A nanobody against an archaeal DUF424 domain-containing protein

The surface this nanobody covers is made mostly of beta strands and the loops beside them, and it mixes hydrophobic side chains with charged ones. The target is a DUF424 domain-containing protein from Archaea, and the sequence shown may be a single domain of it. Nothing here is measured in a lab: every structure and every outcome comes from a computational prediction.

Target sequence: MVLIKIHKAYREIVAVCDPELIGKKFEEGKRQLEVNEQFFKGKEMDEEEAIELLKEKFVDDACFNFVGENAVKVGIKAGLIDEKEGIMKIQGIPYALYLI

Starting nanobody: QVQLVESGGGVVQPGRSLRLSCAASGSVSRIDTMGWYRQAPGKQRELVASILLIIGLKNYADSVKGRFTISRDNSKNTMYLQMNSLKPEDTAVYYCYAQRPRGTLPGLQVEPEYWGQGTQVTVSS

The predicted pose of the binder on its target:
């Protein structure tokens, strides 16, 4: 299960995160990432539903972010994350971006 | 073209707070990073804080970590710097900056592309 929230501020952004990460803050060196509800708490979806939505939004030229192990897994399966070089970490939590 | 307009600077006593704003306008759809630099008299411009907009990943200079908070309003093209527990050494001109994506990954090493005009912050008794 992942949470997916779609933002349409200046460009469509699809935020994908693991539900258990909501409200947590991660810090490592100078970096800080907060998984706040306003940006990340979207609709809960299973893996297959999420993959289908991501592929649809990819056709719509959206940007994507992925926070957490399940979110990254979904992004890899949707073809949006390079498994070898596209995954970064903060306090052991994986995250990835698709920005084109 | 992207235009950045800062506001919120001023003169305050040590220990007080200020909130800086940076309003972005123009071709803002491709901006991936916004943030703040500052320049004290006789010193080089230094990064204070930045935010990678697509995910909300923040960076802070060690000298301001825990005292300053960068944030943005998702419904507006406006970024903020909340500056708490201000010290005389925070006195500087503060510049908002923005940059577009460099390749496929965010790069905080990339030179800022757009600058505001600057806003003066003076912390003195």
């Amino acid at each position: 299960m992942v949470l997916i929230k779609i933002h349409k501020a200046y460009r469509e952004i699809v935020a994908v995160c693991d539900p258990e990460l909501i409200g947590k803050k991660f810090e490592e060196g100078k970096r800080q990432l907060e998984v706040n509800e306003q940006f990340f708490k979207g609709k809960e979806m299973d893996e297959e539903e999420a993959i289908e939505l991501l592929k649809e939004k990819f056709v719509d030229d959206a940007c994507f972010n992925f926070v957490g192990e399940n979110a990254v897994k979904v992004g890899i399966k949707a073809g949006l994350i390079d498994e070898k070089e596209g995954i970064m970490k903060i306090q052991g939590i994986p995250y990835a971006l698709y920005l084109i | 073209q992207v235009q950045l307009v800062e506001s919120g600077g001023g003169v305050v006593q040590p220990g007080r707070s200020l909130r800086l704003s940076c309003a972005a306008s123009g071709s803002v759809s491709r901006i991936d990073t916004m943030g703040w630099y500052r320049q004290a008299p006789g010193k080089q411009r230094e990064l204070v804080a930045s935010i990678l907009l697509i995910i909300g990943l923040k960076n802070y200079a060690d000298s301001v970590k825990g005292r300053f908070t960068i944030s943005r309003d998702n419904s507006k093209n406006t970024m903020y710097l909340q500056m708490n527990s201000l010290k005389p050494e925070d006195t500087a001109v503060y510049y908002c900056y923005a940059q577009r994506p460099r390749g496929t990954l965010p790069g905080l090493q990339v030179e800022p592309e757009y600058w505001g005009q600057g806003t003066q912050v003076t912390v003195s008794s």

Residues are numbered sequentially along each chain, without an antibody numbering scheme. At the start, the binder's CDR2 loop lays Ile54 and Ile55 against target strand residues including Phe64, Val67, Tyr95 and Leu97. The binder's Lys58 and Tyr60 make backbone hydrogen bonds with the target's Gln32 and Lys30, while CDR1 and CDR3 touch the target around Tyr10 and Leu99. Each design makes one or more swaps in the template, meaning the best design so far, and is compared with it.

1. The swap R30S, in CDR1, makes predicted affinity far lower. The binder's Arg30 has no steady contact with the target in the starting design, yet with serine the model cannot place the binder confidently. The contacts do not explain this, although a long side chain here might help support the loop. The template keeps Arg30.

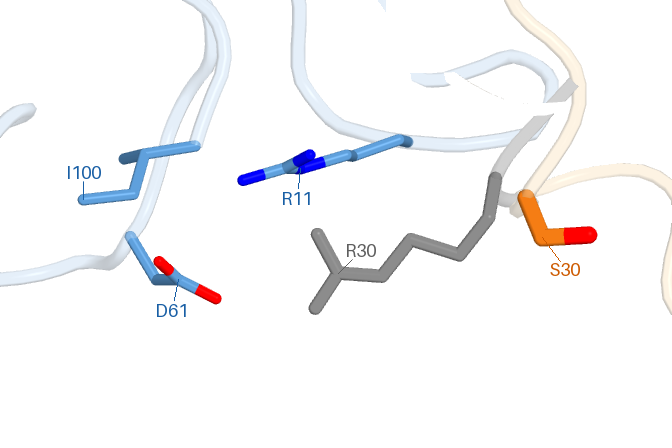
R30S overlaid on the template's pose near the target's Arg11, Asp61 and Ile100, with the old side chain gray, the new one orange and target residues blue. In every panel, a dashed line is a polar contact in that particular model; the text goes by what most predictions agree on, which may be fewer bonds.

2. Together, R30Y in CDR1 and P106L in CDR3 are computed to be strongly unfavorable. The binder's Pro106 rests on the target's Leu97, Arg30 has no lasting partner, and the variant yields no reliable complex. Replacing proline frees the backbone, and tyrosine puts a rigid ring in place of a flexible chain, so either swap could be responsible. Neither is kept.

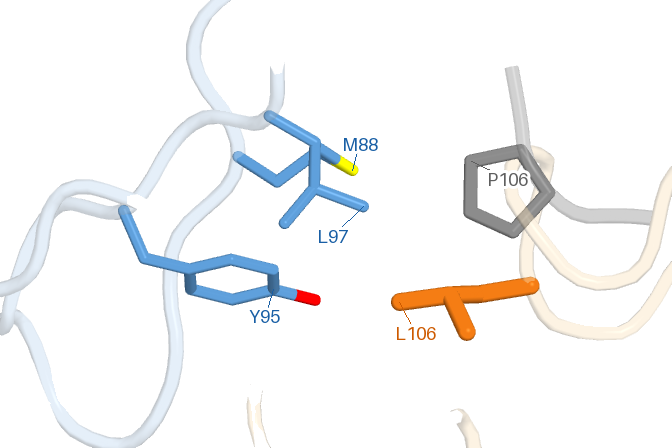
P106L overlaid on the template's pose, with the target's Met88, Tyr95 and Leu97.

3. With L57T in CDR2, the design is much less likely to bind, by the model. The binder's Leu57 lies against the target's Arg31 and Leu33, and with threonine no dependable binding arrangement emerges. Threonine is shorter, polar and branched next to the backbone, so it probably cannot supply the same nonpolar cover. Leu57 stays.

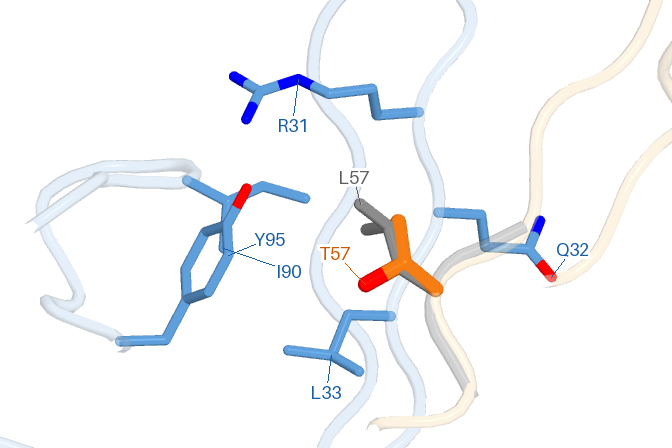
L57T overlaid on the template's pose, with the target's Arg31, Gln32, Leu33 and Tyr95.

4. Predicted affinity is far lower after I55Y, also in CDR2. The binder's Ile55 nestles among the target's Asn65, Val67, Tyr95 and Leu97, whereas the tyrosine variant has no convincing placement. A site that fits a compact aliphatic side chain may have no room for a flat ring tipped with a hydroxyl. The template is unchanged.

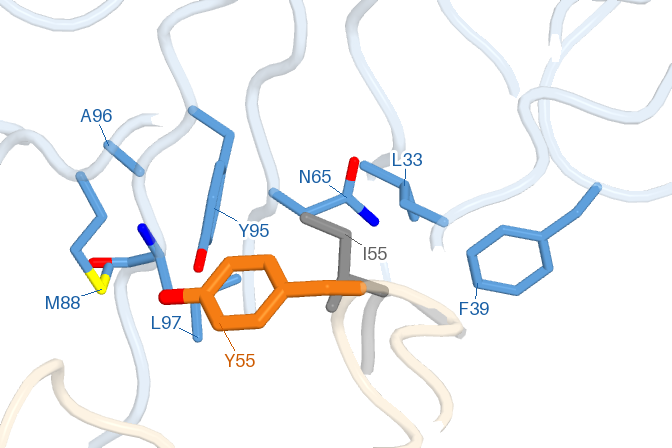
I55Y overlaid on the template's pose, with target residues including Asn65, Tyr95 and Leu97.

5. Combining S29K in CDR1 with I55W in CDR2 is computed to be highly unfavorable. In the template, the binder's Ser29 touches the target's Tyr10 and Ile55 fills the site just described; after the swaps, the complex is uncertain. Tryptophan is larger even than tyrosine, so crowding is plausible, but the lysine may contribute too. Both swaps are dropped.

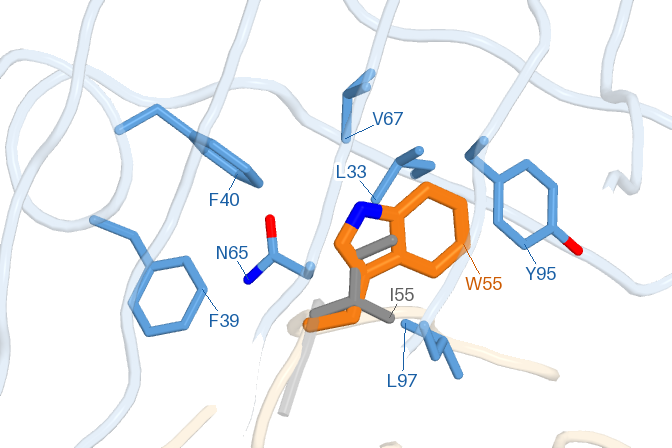
I55W overlaid on the template's pose, with target residues including Phe39, Val67, Tyr95 and Leu97.

6. The CDR2 swap L53I leaves the design far less likely to bind, by the model. The binder's Leu53 only grazes the target's Phe39, which is too little to explain why the isoleucine variant has no trustworthy placement. Moving the branch closer to the backbone may disturb the loop that presents Ile54 and Ile55. Leu53 is retained.

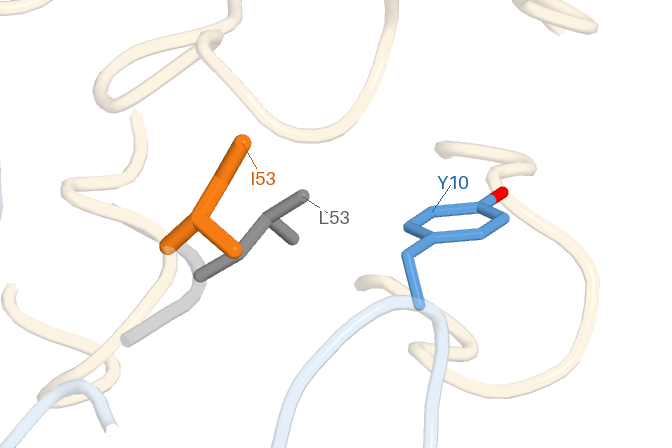
L53I, shown with the target's Tyr10.

7. For G56L in CDR2, predicted affinity is higher. The binder's Gly56 merely brushes the target's Gln32 and Leu33, whereas leucine reaches the target's Phe39, on a helix. Glycine has no side chain to cover an aromatic ring, so the gain likely comes from burying more hydrophobic surface. This design becomes the template.

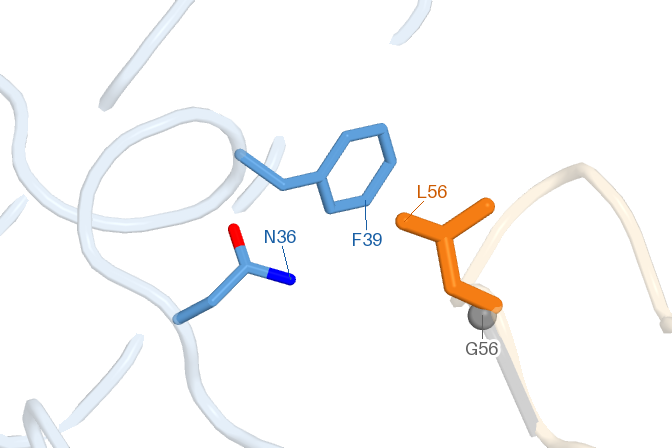
G56L, shown with the target's Asn36 and Phe39.

8. K58N, further along CDR2, is computed to be very unfavorable. The binder's Lys58 makes a backbone-to-backbone hydrogen bond with the target's Gln32, and with asparagine the model settles on no clear complex. Asparagine has the same backbone groups, so the contact alone does not explain the loss; its different conformational preferences might shift the chain out of alignment. Lys58 remains.

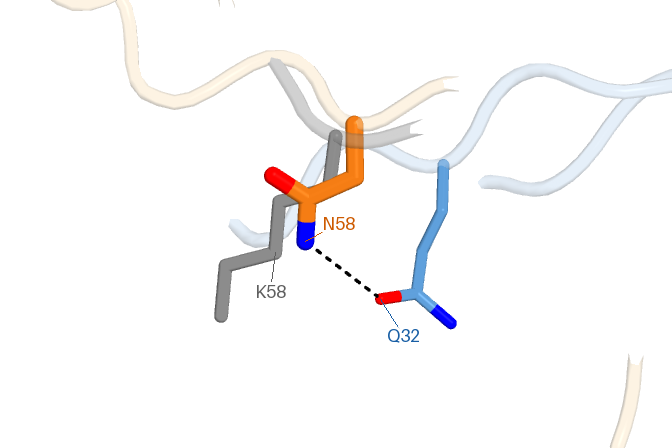
K58N, shown with the target's Gln32.

9. With V28I in CDR1 and P101L in CDR3, the design is more likely to bind, by the model. Both positions end up with less contact: the binder's Val28 skims the target's Tyr10 but Ile28 has no steady partner, and Leu101 only brushes the target's Leu99, on which Pro101 rests. Elsewhere, the binder's Asp32 gains a salt bridge with the target's Arg11, while Ile55 loses contact with the target's Leu33. The loops may be settling into a better charge pairing, though neither swap can be credited alone. Both enter the template.

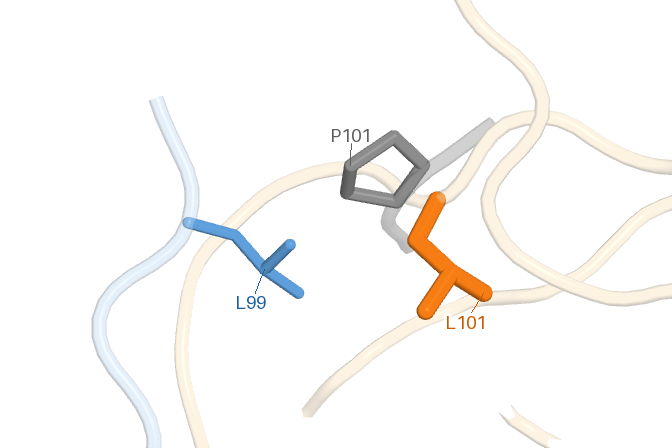
P101L, shown with the target's Leu99.

10. The pair I55V in CDR2 and L101Y in CDR3 gives far lower predicted affinity. The binder's Ile55 still sits against the target's Asn65, Val67, Tyr95 and Leu97, and Leu101 hardly meets the target's Leu99; the variant cannot be positioned with confidence. Valine may leave a gap where the aromatic side chains seemed too large, which would suggest a closely fitted site, but Tyr101 could also be the cause. The template keeps Ile55 and Leu101.

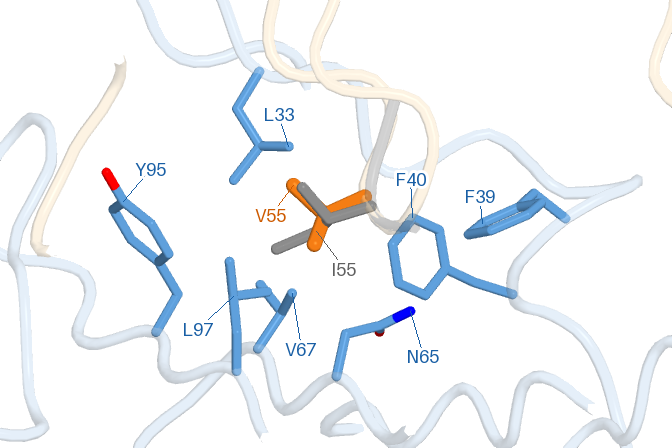
I55V, shown with target residues including Asn65, Val67, Tyr95 and Leu97.

11. P112A, in CDR3, is computed to be favorable. Neither proline nor alanine makes steady contact with the target here, but the binder's Asp32 gains contact with the target's Leu99, and its Arg102 with the target's Ile100. The effect appears indirect: removing proline's backbone constraint may let CDR3 lie closer to the target's last strand. Ala112 is carried forward.

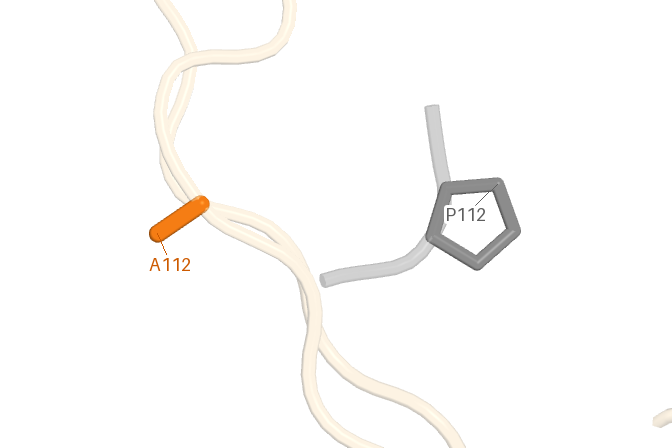
P112A, with the earlier binder overlaid on the new pose and no target residue close enough to draw.

12. After L57M in CDR2, predicted affinity is about the same. The binder's Leu57 now touches the target's Leu33 and Tyr95; methionine keeps these and adds Arg31, while the binder's Tyr60 gains contact with the target's Gln32. Set beside the threonine result, this suggests that the position needs a fairly long hydrophobic side chain, and that extra contacts need not bring a gain. The template keeps leucine.

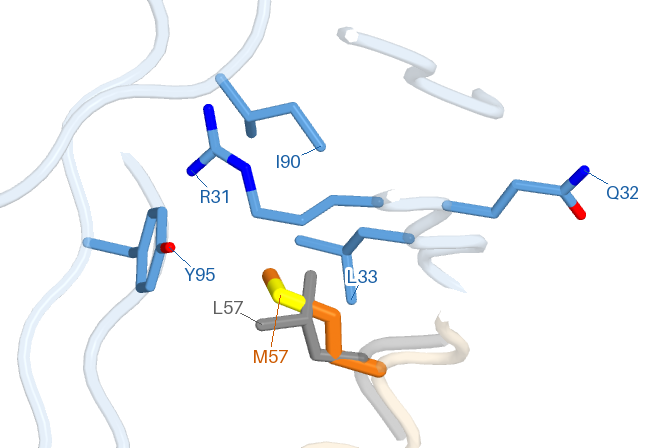
L57M, shown with the target's Arg31, Gln32, Leu33 and Tyr95.

13. Making T104V and L105F in CDR3 leaves the design less likely to bind, by the model. The binder's Val104 keeps threonine's contact with the target's Tyr98 and adds Ile100, and Pro106 now touches the target's Glu85. However, Leu105 lies against the target's Met88, Tyr95 and Leu97, and Phe105 loses Tyr95. The ring may fit this patch less well than leucine, although the swaps are not tested separately. Neither is adopted.

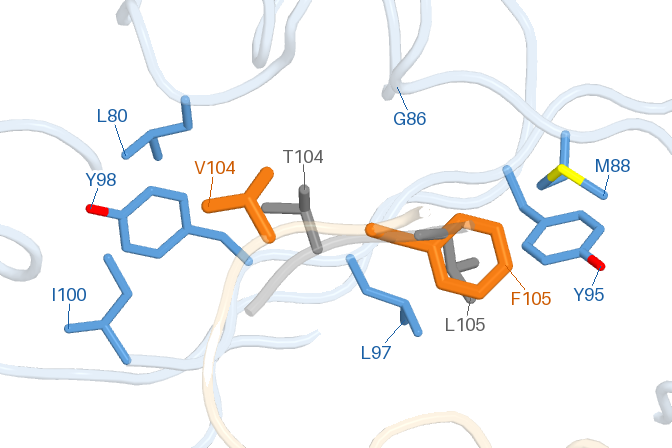
T104V and L105F, shown with target residues including Met88, Tyr95, Leu97, Tyr98 and Ile100.

14. L105A with G107Y, both in CDR3, is computed to be unfavorable. The binder's Ala105 keeps the target's Met88 and Leu97 but loses Tyr95. Tyr107 touches and hydrogen-bonds to the target's Glu85, where glycine has no steady contact. Elsewhere, the binder's Leu57 gains the target's Arg31, and Leu101 takes up contact with the target's Leu99 as Asp32 loses it. Losing Tyr95 is shared with the previous design and may matter, but so may losing glycine's flexibility. The template stands.

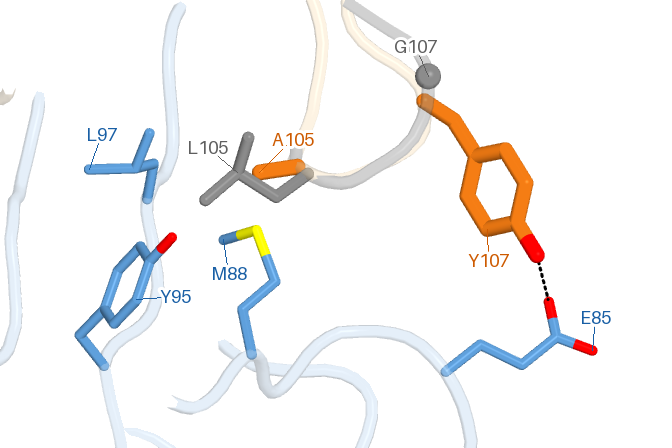
L105A and G107Y, shown with the target's Glu85, Met88, Tyr95 and Leu97.

15. Predicted affinity is lower with N59G in CDR2. The binder's Asn59 lightly touches the target's Lys30 and Arg31, and glycine retains only the faint contact with Lys30. The binder's Leu52 gains the target's Leu97, while Asp32 loses Leu99. Position 59 lies between Lys58 and Tyr60, which both bond to the target's backbone, so glycine may loosen a stretch that needs to stay ordered. Asn59 stays.

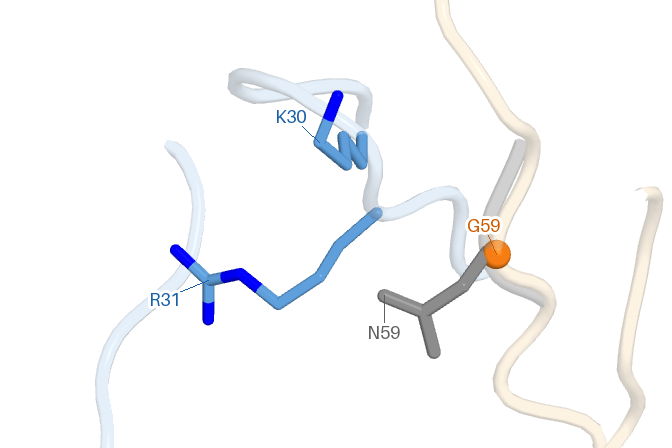
N59G, shown with the target's Lys30 and Arg31.

16. R30M, in CDR1, is computed to be roughly neutral. In this template the binder's Arg30 touches the target's Tyr10 and Arg11 and hydrogen-bonds to the backbone of Ile100, but it also brings its positive charge close to that of Arg11. Methionine has no steady contact. Meanwhile, the binder's Ile54 gains the target's Ile13, Leu101 forms a backbone hydrogen bond to Arg11, and the binder's Arg100 comes near that same like charge. Gains and losses may cancel. The contrast with serine hints that length matters more than charge here, though the templates differ. Arg30 is kept.

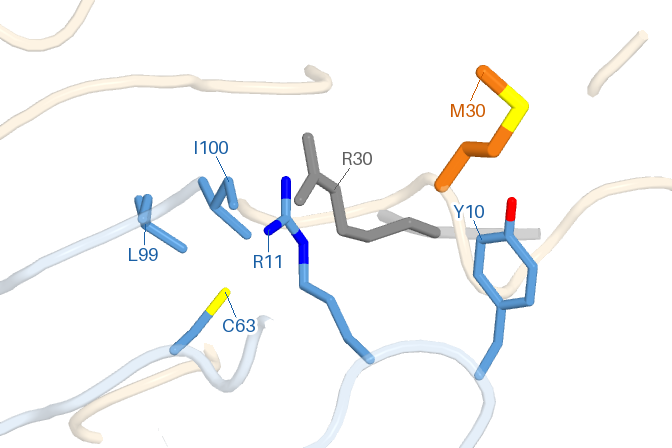
R30M, shown with target residues including Tyr10, Arg11 and Ile100.

The best overall is design 11, which carries V28I, G56L, P101L and P112A. Its predicted affinity is far higher than that of the starting nanobody, and its interface is modelled with confidence.

Final nanobody: QVQLVESGGGVVQPGRSLRLSCAASGSISRIDTMGWYRQAPGKQRELVASILLIILLKNYADSVKGRFTISRDNSKNTMYLQMNSLKPEDTAVYYCYAQRLRGTLPGLQVEAEYWGQGTQVTVSS

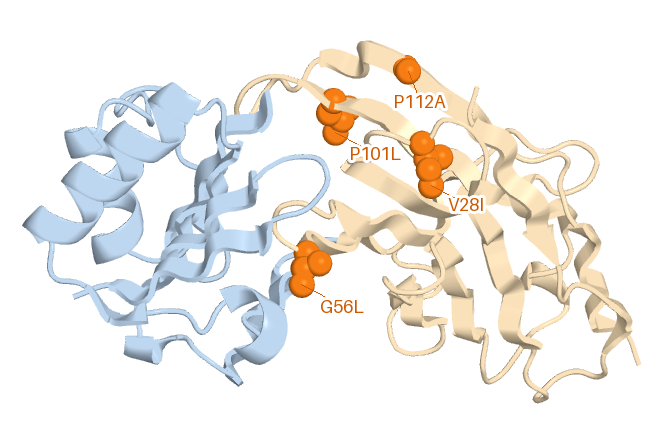
The final complex, with the target pale blue, the binder pale orange and the side chains that differ from the start as orange spheres.

Against this target, the predictions favor a run of aliphatic side chains in CDR2. The binder's Ile54 covers the target's Cys63, Phe64 and Leu99; Ile55 fits against Asn65, Val67 and Tyr95; Leu56 reaches Phe39; and leucine or methionine at 57 covers Leu33 and Tyr95. From CDR3, Leu105 extends this hydrophobic cover over the target's Met88, Tyr95 and Leu97, with Arg102 and Thr104 against the target's Ile100 and Tyr98.

Around that core, the favored design makes backbone hydrogen bonds from the binder's Lys58, Tyr60 and Gly103 to the target's Gln32, Lys30 and Leu99. The acidic binder residues Asp32 and Asp62 pair with the target's basic Arg11 and Lys30. Away from direct contact, the predictions prefer alanine to proline at binder position 112.

They argue against serine at binder position 30, isoleucine at 53, tyrosine at 55, threonine at 57, asparagine at 58 and glycine at 59. Other replacements of Ile55 and Leu105 also look risky, although those are tested only alongside a second swap.